The surface this nanobody covers has a helical patch with two tryptophans, strands bearing tyrosines and an arginine, and surrounding loops of mixed charge. It belongs to a DUF1579 domain-containing protein from Xanthomonadales. All structures and binding effects here are computed rather than measured.

Target sequence: MRSFSRLAPVALCAFALFVGHATAGPRQAAANGLDAAAKAKLVGRHRLTLQWIGWSDLSAAGALTVEDRGGELRVSGEQIGRGDSEGDFVRVSGKIVSAANDGFVFEGKIVTRVSHIAGGAECERDGRFTFKTKGGRKYWRLQEMDNPCDSATDYVDIYFRGI

Starting binder: EVQLVESGGGLVQAGESLRLSCAASGSIFSSDFVGWYRQPPGKQREGVAAIFSRGYIKYAESVKGRFAISKANAKNTVYLQMNSLRPEDTAVYYCKVGLSKTEYWGQGTQVTVSS

Predicted structure:
């Protein structure tokens, strides 16, 4: 009959070295795919664009932040138009509910306002939305692109961290 | 899928004009976006002119009043008329078309404006 192992005595392991858990990385077996690798890509600051506003280059990009609040990935971001895009915007608020290698599922609100769409009215998406990347892209793109308020196609892009 | 081929680039003197063409291998009638971008030597690619859905047009501030973008659906072609060219307009010019939620890029055409 084998006696179980015991934690090393502090005297033998009283070396300034921690013989305990050198890392406490969470063991994620969750079906939602929000493991440490996914969180490393998602948590932090990102550039945010709606192509109607940020079509020319990233100097016009907005910002979006993903925060880990007790395991919940909270999302908040906006892009505010200037010059030819004065009064235009995209706002994103909600949470990331799942992730995969090529993207994630967002739940919350995406509000857009573009002067030549829906007569310049605000247009709200509220629900679950998929952001995906492909090829050599440096961003995830909203997959539910059809504007719900007018016959237009919205490209909403969240750039990888460091971009 | 759709292929885009730019043409009309070349070497010109400052103050002269060029017209770029971007021929698509398929229909661009339903495009969500057509645009011209340029990459100057040693710099990042930047937007020059774009036609959005419903014919809404935007230009980079540096080219307003000198450049004009147009789309000829019957010819599946996007144009960029470039007038009063300046040395800072020197770049590789690329067209971009957004169609059926997919983006297509051409391979580019060189424009060089000498003083």
């Amino acid at each position: 009959m084998r006696s179980f192992s015991r934690l090393a005595p502090v005297a033998l392991c009283a070396f300034a070295l921690f013989v305990g858990h050198a890392t406490a990385g969470p063991r994620q077996a969750a079906a939602n795919g929000l493991d440490a690798a996914a969180k490393a890509k998602l948590v932090g600051r990102h550039r945010l664009t709606l192509q109607w506003i940020g079509w020319s280059d990233l100097s016009a990009a907005g910002a979006l932040t993903v925060e880990d609040r007790g395991g919940e990935l909270r999302v908040s971001g906006e892009q505010i138009g200037r010059g030819d895009s004065e009064g235009d915007f995209v706002r994103v608020s909600g949470k990331i509910v799942s992730a995969a290698n090529d993207g994630f599922v967002f739940e919350g609100k995406i509000v857009t306002r573009v002067s030549h769409i829906a007569g310049g009215a605000e247009c709200e998406r509220d629900g679950r939305f998929t952001f995906k990347t492909k090829g050599g892209r440096k961003y995830w793109r909203l997959q539910e692109m059809d504007n719900p308020c007018d016959s237009a196609t919205d490209y909403v892009d969240i750039y990888f961290r460091g971009i | 899928e759709v292929q885009l081929v730019e043409s009309g680039g070349g070497l010109v003197q400052a103050g002269e004009s060029l017209r770029l063409s971007c021929a698509a291998s398929g229909s661009i009638f339903s495009s969500d976006f057509v645009g011209w971008y340029r990459q100057p030597p040693g710099k990042q690619r930047e937007g020059v002119a774009a036609i959005f859905s419903r014919g809404y047009i935007k230009y980079a501030e540096s080219v307003k009043g000198r450049f004009a973008i147009s789309k000829a659906n019957a010819k599946n072609t996007v144009y960029l008329q470039m007038n009063s060219l300046r040395p800072e307009d020197t770049a590789v010019y690329y067209c971009k078309v957004g169609l059926s939620k997919t983006e297509y890029w051409g391979q580019g055409t060189q424009v060089t404006v000498s003083s």

Numbering is sequential along each chain, not by an antibody scheme. Each design is made from the best one so far, called the template.

Q: Would F52Y, in CDR2, hurt how this binder sticks to the target?

A: Yes, it's predicted to hurt. The phenylalanine rests against target W52 and W55, whereas tyrosine trades W55 for H116. The added hydroxyl may suit the tryptophan patch less well.

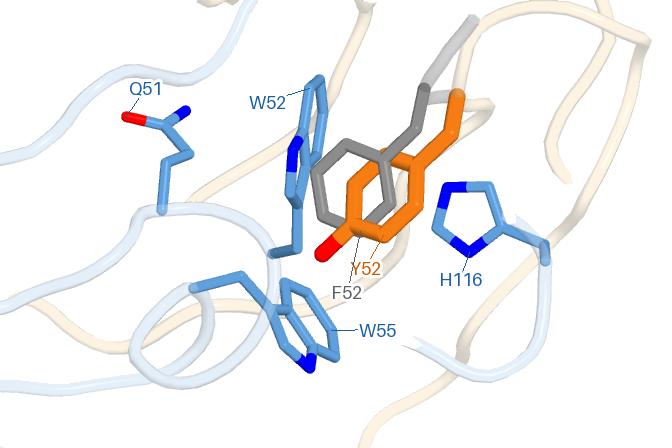
F52Y with target Q51, W52, W55 and H116, the old side chain gray, the new one orange and the target residues blue. Here and below, any dashes link polar atoms that lie close in one sampled model; a bond that most other predictions lack is treated as absent in the text.

Q: Is S53P, in CDR2, likely to strengthen binding?

A: No, it probably weakens it. Serine only grazes the target, while proline meets target T153 and Y155. But the binder shifts, its D32 leaving target T153 and its R54 leaving target D150, which may outweigh the new packing.

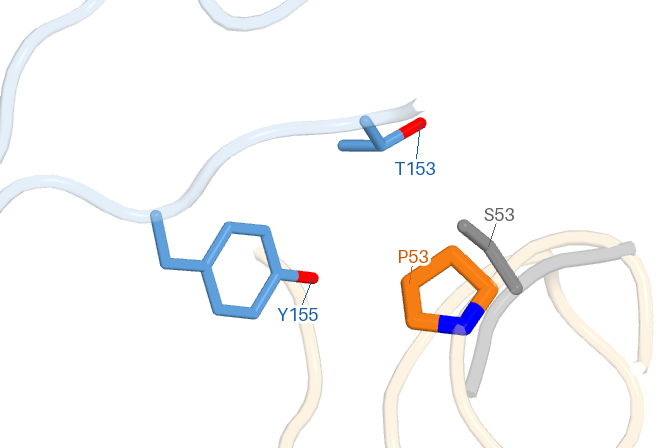
S53P with target T153 and Y155, the old binder overlaid on the new pose.

Q: Does K101D, in CDR3, compromise binding relative to the template?

A: No, it's a predicted improvement, and it joins the template. Lysine pairs with target D146. Aspartate instead forms a salt bridge with target R137 and hydrogen-bonds to Q143, while its backbone bonds to K134 and R137. Negative charge appears to suit this basic loop.

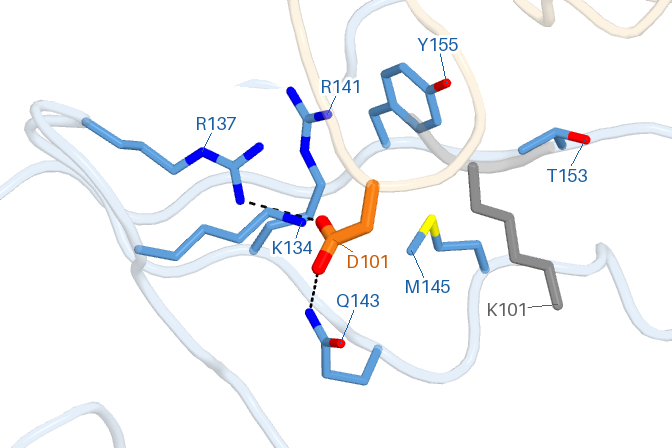
K101D among target residues including K134, R137, Q143 and M145.

Q: Does K58F, in CDR2, leave affinity intact?

A: No, predicted affinity drops. Lysine hydrogen-bonds to target S85 and the backbone of W52. Phenylalanine lies against target W52, W55 and H116 in a shifted pose, but that packing apparently cannot make up for the polar bonds.

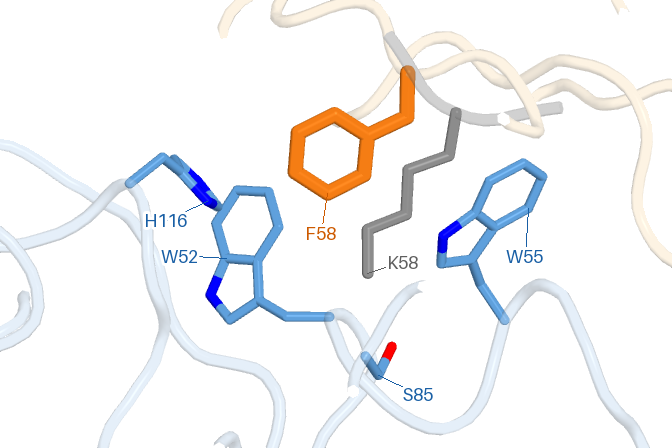
K58F with target W52, W55, S85 and H116.

Q: If we swap in Y56F, in CDR2, does the binder hold on any differently?

A: Not really; the modelled hold is about the same, so the template stays. The ring loses touch with target W52 but remains on H116, suggesting that the hydroxyl is dispensable.

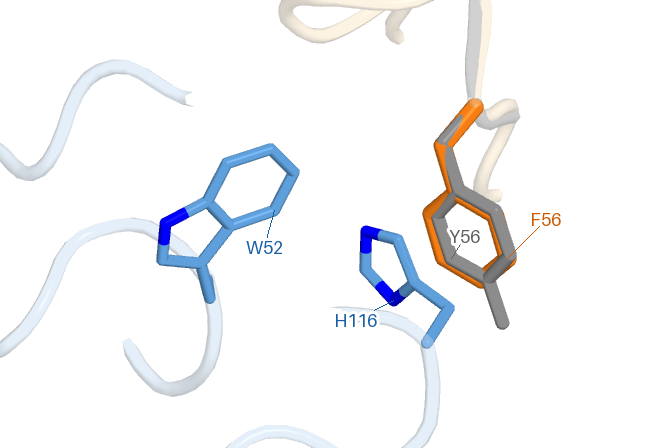
Y56F with target W52 and H116.

Q: Would E103Q, in CDR3, hurt binding?

A: No, likely no real effect, and the replacement is not kept. Glutamine gives up a hydrogen bond to target Y139 and a salt bridge with R141. As the pose shifts, binder D32 picks up that arginine, perhaps compensating.

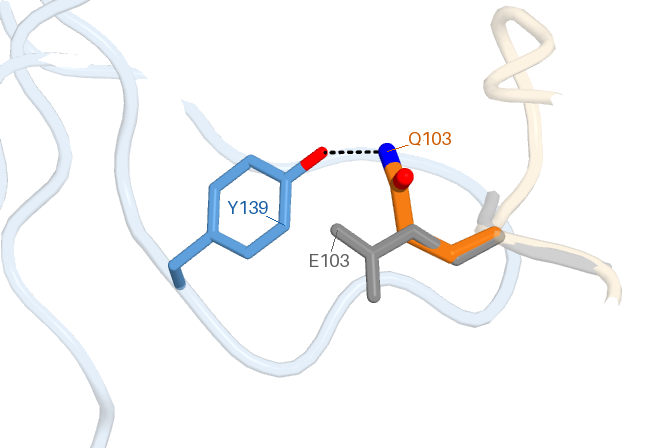
E103Q with target Y139, the old binder overlaid on the new pose.

Q: Are T102D and E103D together likely to strengthen binding?

A: Yes, that is the prediction, and both enter the template. Binder position 102 exchanges a hydrogen bond to target K134 for contact with G136. The shorter acid at 103 keeps its bond to target Y139 and nestles against it, but releases R141. In the shifted pose, binder D32 pairs with both target R137 and R141. Neither replacement can be credited alone.

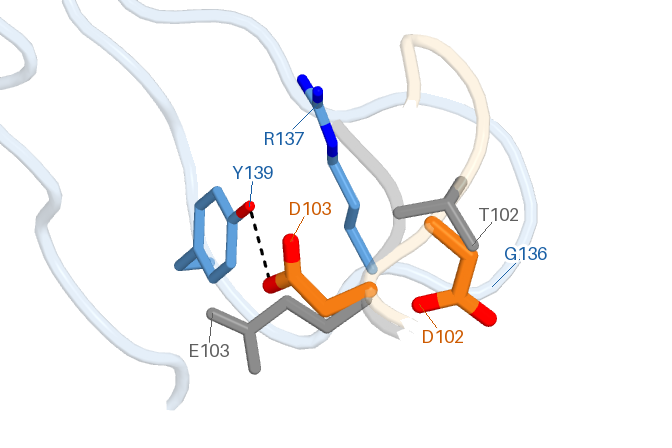
T102D and E103D with target G136, R137 and Y139, the old binder overlaid on the new pose.

Q: Do D32T in CDR1 and R54N in CDR2 compromise binding?

A: Yes, they are expected to. Threonine still touches target Y155 but loses both arginine salt bridges. Asparagine meets target W52, giving up a salt bridge with D146 and hydrogen bonds to S151 and T153. Either lost charge could be responsible.

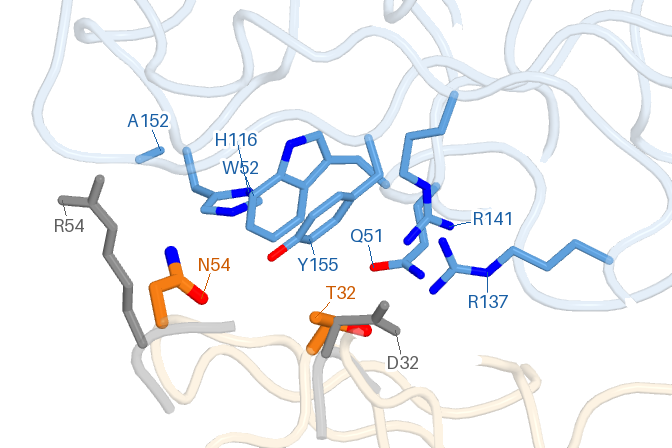
D32T and R54N with target residues including W52, R137, R141 and Y155.

Q: Does F52Y combined with L99P, in CDR3, leave affinity intact?

A: No, computed affinity drops sharply. Tyrosine again loses target W55. Binder L99's backbone hydrogen bond to target R137 also goes, perhaps because proline constrains the loop and has no amide hydrogen. This design alone cannot apportion the damage.

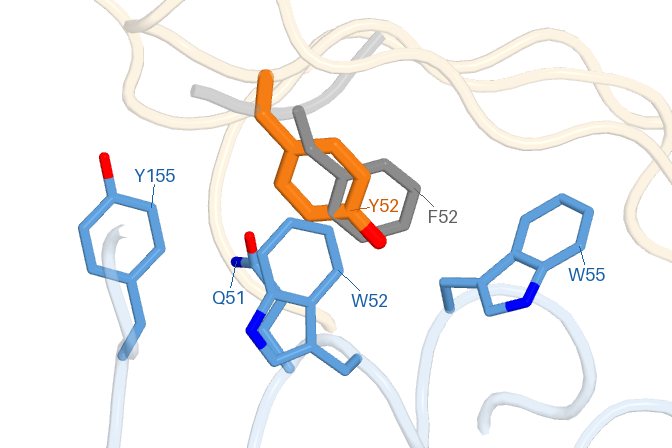
F52Y with target Q51, W52, W55 and Y155.

Q: If we swap in D103Q, does the binder hold on any differently?

A: Yes, its predicted hold weakens. Aspartate hydrogen-bonds to target Y139, which glutamine merely brushes, and binder D32 and L99 lose their bonds to target R137. Glutamine matches glutamate in the earlier template, so the short aspartate may offer a fit that charge alone does not.

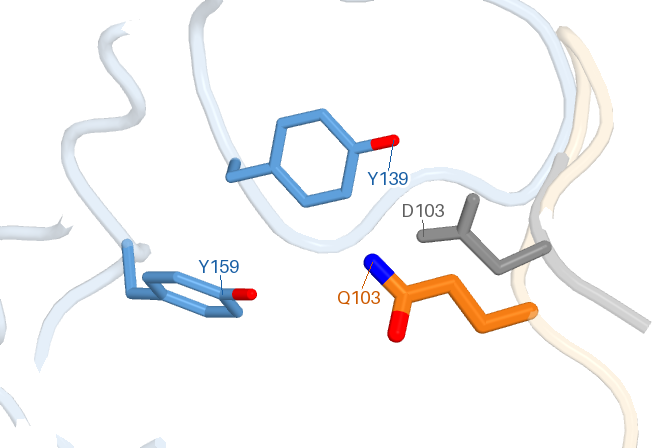
D103Q with target Y139 and Y159.

Q: Would S100Y, in CDR3, hurt how the binder sticks?

A: No, little effect is predicted, and the template stays. Serine hardly reaches the target, whereas tyrosine leans on target M145 and bonds through its backbone to Y155. The binder moves and its D32 loses both salt bridges, so gains and losses may cancel.

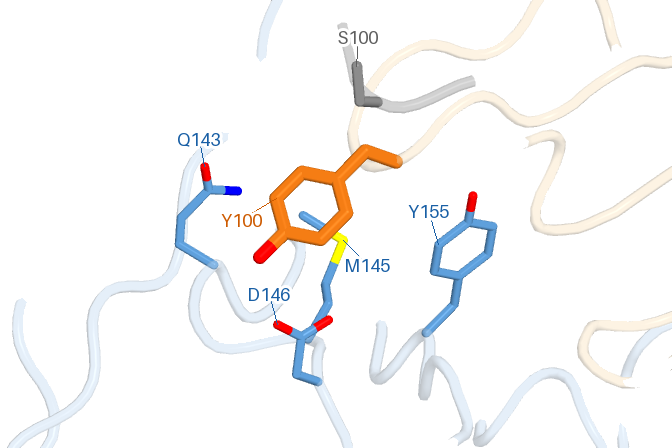
S100Y with target Q143, M145, D146 and Y155, the old binder overlaid on the new pose.

Q: Is S31A, in CDR1, together with R54G likely to strengthen binding?

A: No, it probably weakens it. Neither residue at binder position 31 makes lasting contact, while glycine at 54 abandons target D146, S151, A152 and T153. That is the visible loss, though an indirect effect of S31A is possible.

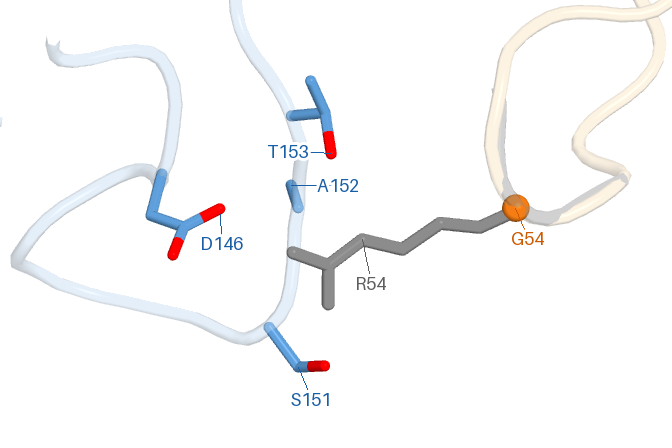
R54G with target D146, S151, A152 and T153.

Q: Do F33L, in CDR1, and S100R compromise binding relative to the template?

A: No, the design is predicted to match it, and neither is kept. Leucine retains target Q51 but not W55. Arginine reaches target M145 and pairs with D146, while the shifted pose costs binder D32 its salt bridges. This looks like another even trade.

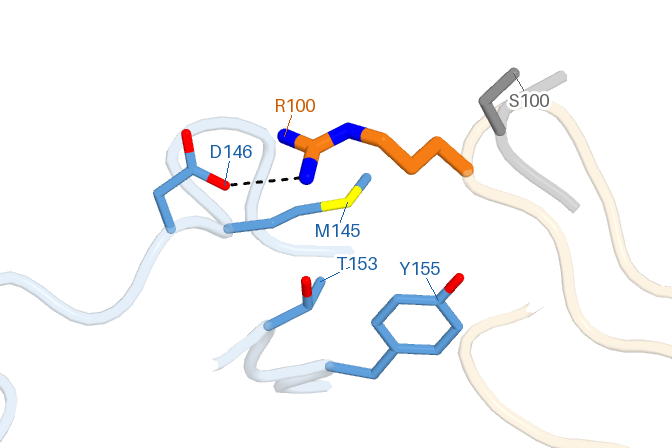
S100R with target M145, D146, T153 and Y155, the old binder overlaid on the new pose.

Q: Does F33L with R54G leave affinity intact?

A: Yes, modelled affinity is about the same, and the template stands. Leucine again loses target W55, and glycine loses everything the arginine touches. The contacts do not explain why this pair is tolerated when S31A with R54G is not, but binder R54 seems not to be essential.

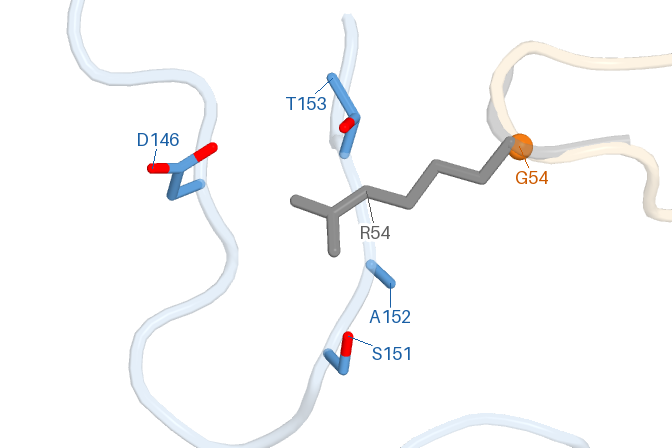
R54G beside target D146, S151, A152 and T153.

Q: If we swap in Y56L, does the binder hold on any differently?

A: Yes, it is predicted to hold far less well. Leucine keeps target H116 and loses W52, just as the tolerated phenylalanine does in an earlier template. The difference may lie in how a flat aromatic ring fits against histidine.

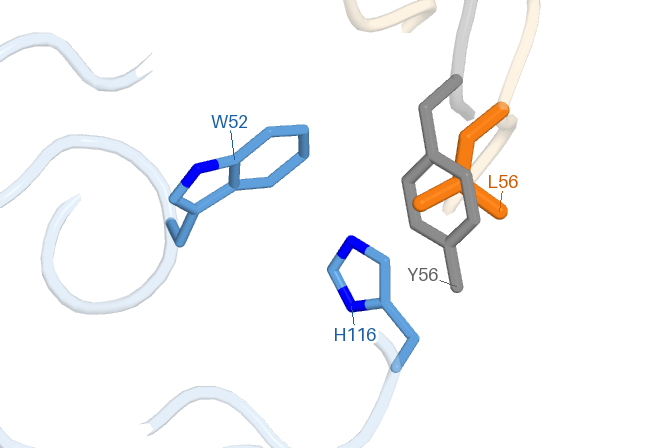
Y56L with target W52 and H116.

Q: Would F52Y alone hurt the present template?

A: No, likely no real effect on binding, and it is not adopted. Target W55 is lost again, but new contacts, including a salt bridge from binder R45 to target D57, may compensate. The cost of this tyrosine thus seems to depend on context, and the sharp drop with the earlier pair points to L99P, alone or in combination.

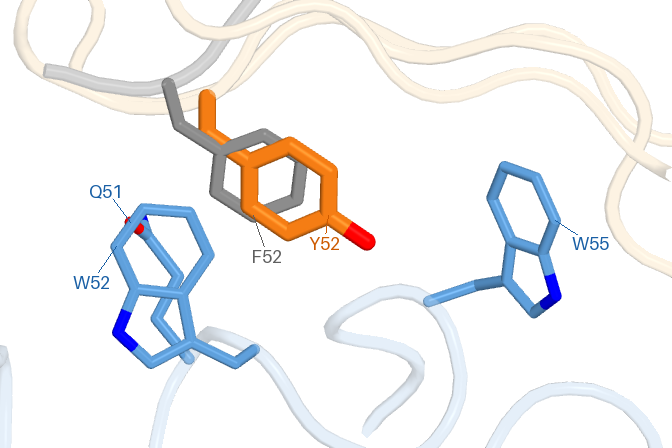
F52Y with target Q51, W52 and W55.

Q: Is Y56V likely to strengthen binding?

A: No, it is predicted to weaken it greatly. Valine still touches target W52 and H116, though binder D32 loses its salt bridges. As with leucine, a branched aliphatic side chain seems a poor substitute for the ring.

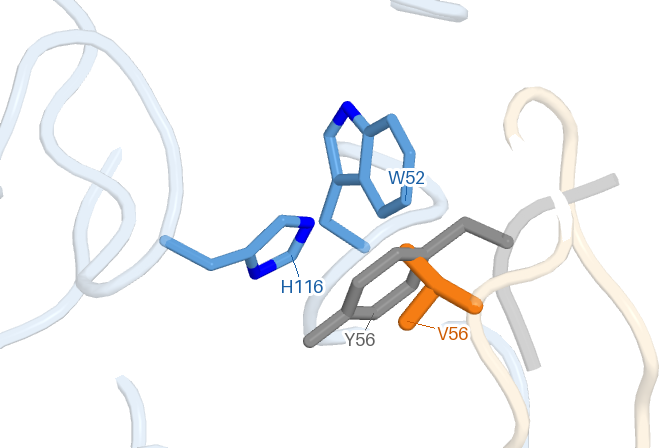
Y56V with target W52 and H116.

The best design overall carries K101D, T102D and E103D. It is predicted to bind far better than the starting binder, and its interface is modelled with confidence.

Final binder: EVQLVESGGGLVQAGESLRLSCAASGSIFSSDFVGWYRQPPGKQREGVAAIFSRGYIKYAESVKGRFAISKANAKNTVYLQMNSLRPEDTAVYYCKVGLSDDDYWGQGTQVTVSS

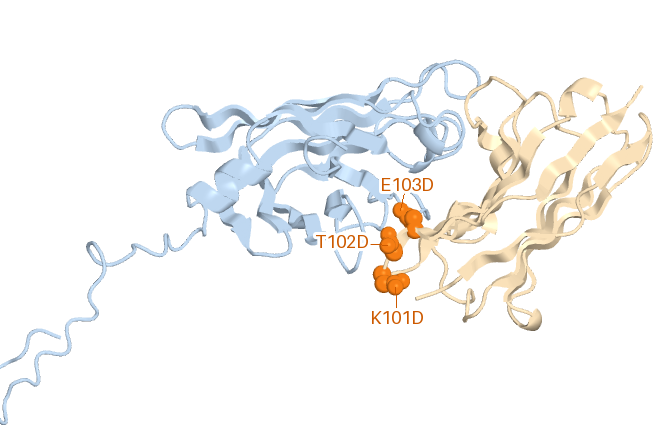
The final complex, with the target pale blue, the binder pale orange and the side chains of K101D, T102D and E103D as orange spheres.

So what does this target want? Near its basic loop and Y139, the predictions favor short acids at binder positions 101 to 103. In the final pose these contact target G136 and Y139, while binder D32 pairs with target R137 and R141. Against the target's tryptophans and H116, they favor an aromatic ring at binder position 56, phenylalanine as the safer choice at 52, and a hydrogen-bonding lysine at 58. Binder Y37, G47 and A50 also line this patch but are untested. Binder positions 33 and 100 tolerate the replacements tried, and arginine at 54 is worth keeping, though one design manages without it.

The predictions argue against proline at binder position 53 or 99, phenylalanine at 58, glutamine in place of D103, and removing the charges at 32 and 54 together. Among single replacements, they weigh most heavily against leucine or valine at 56.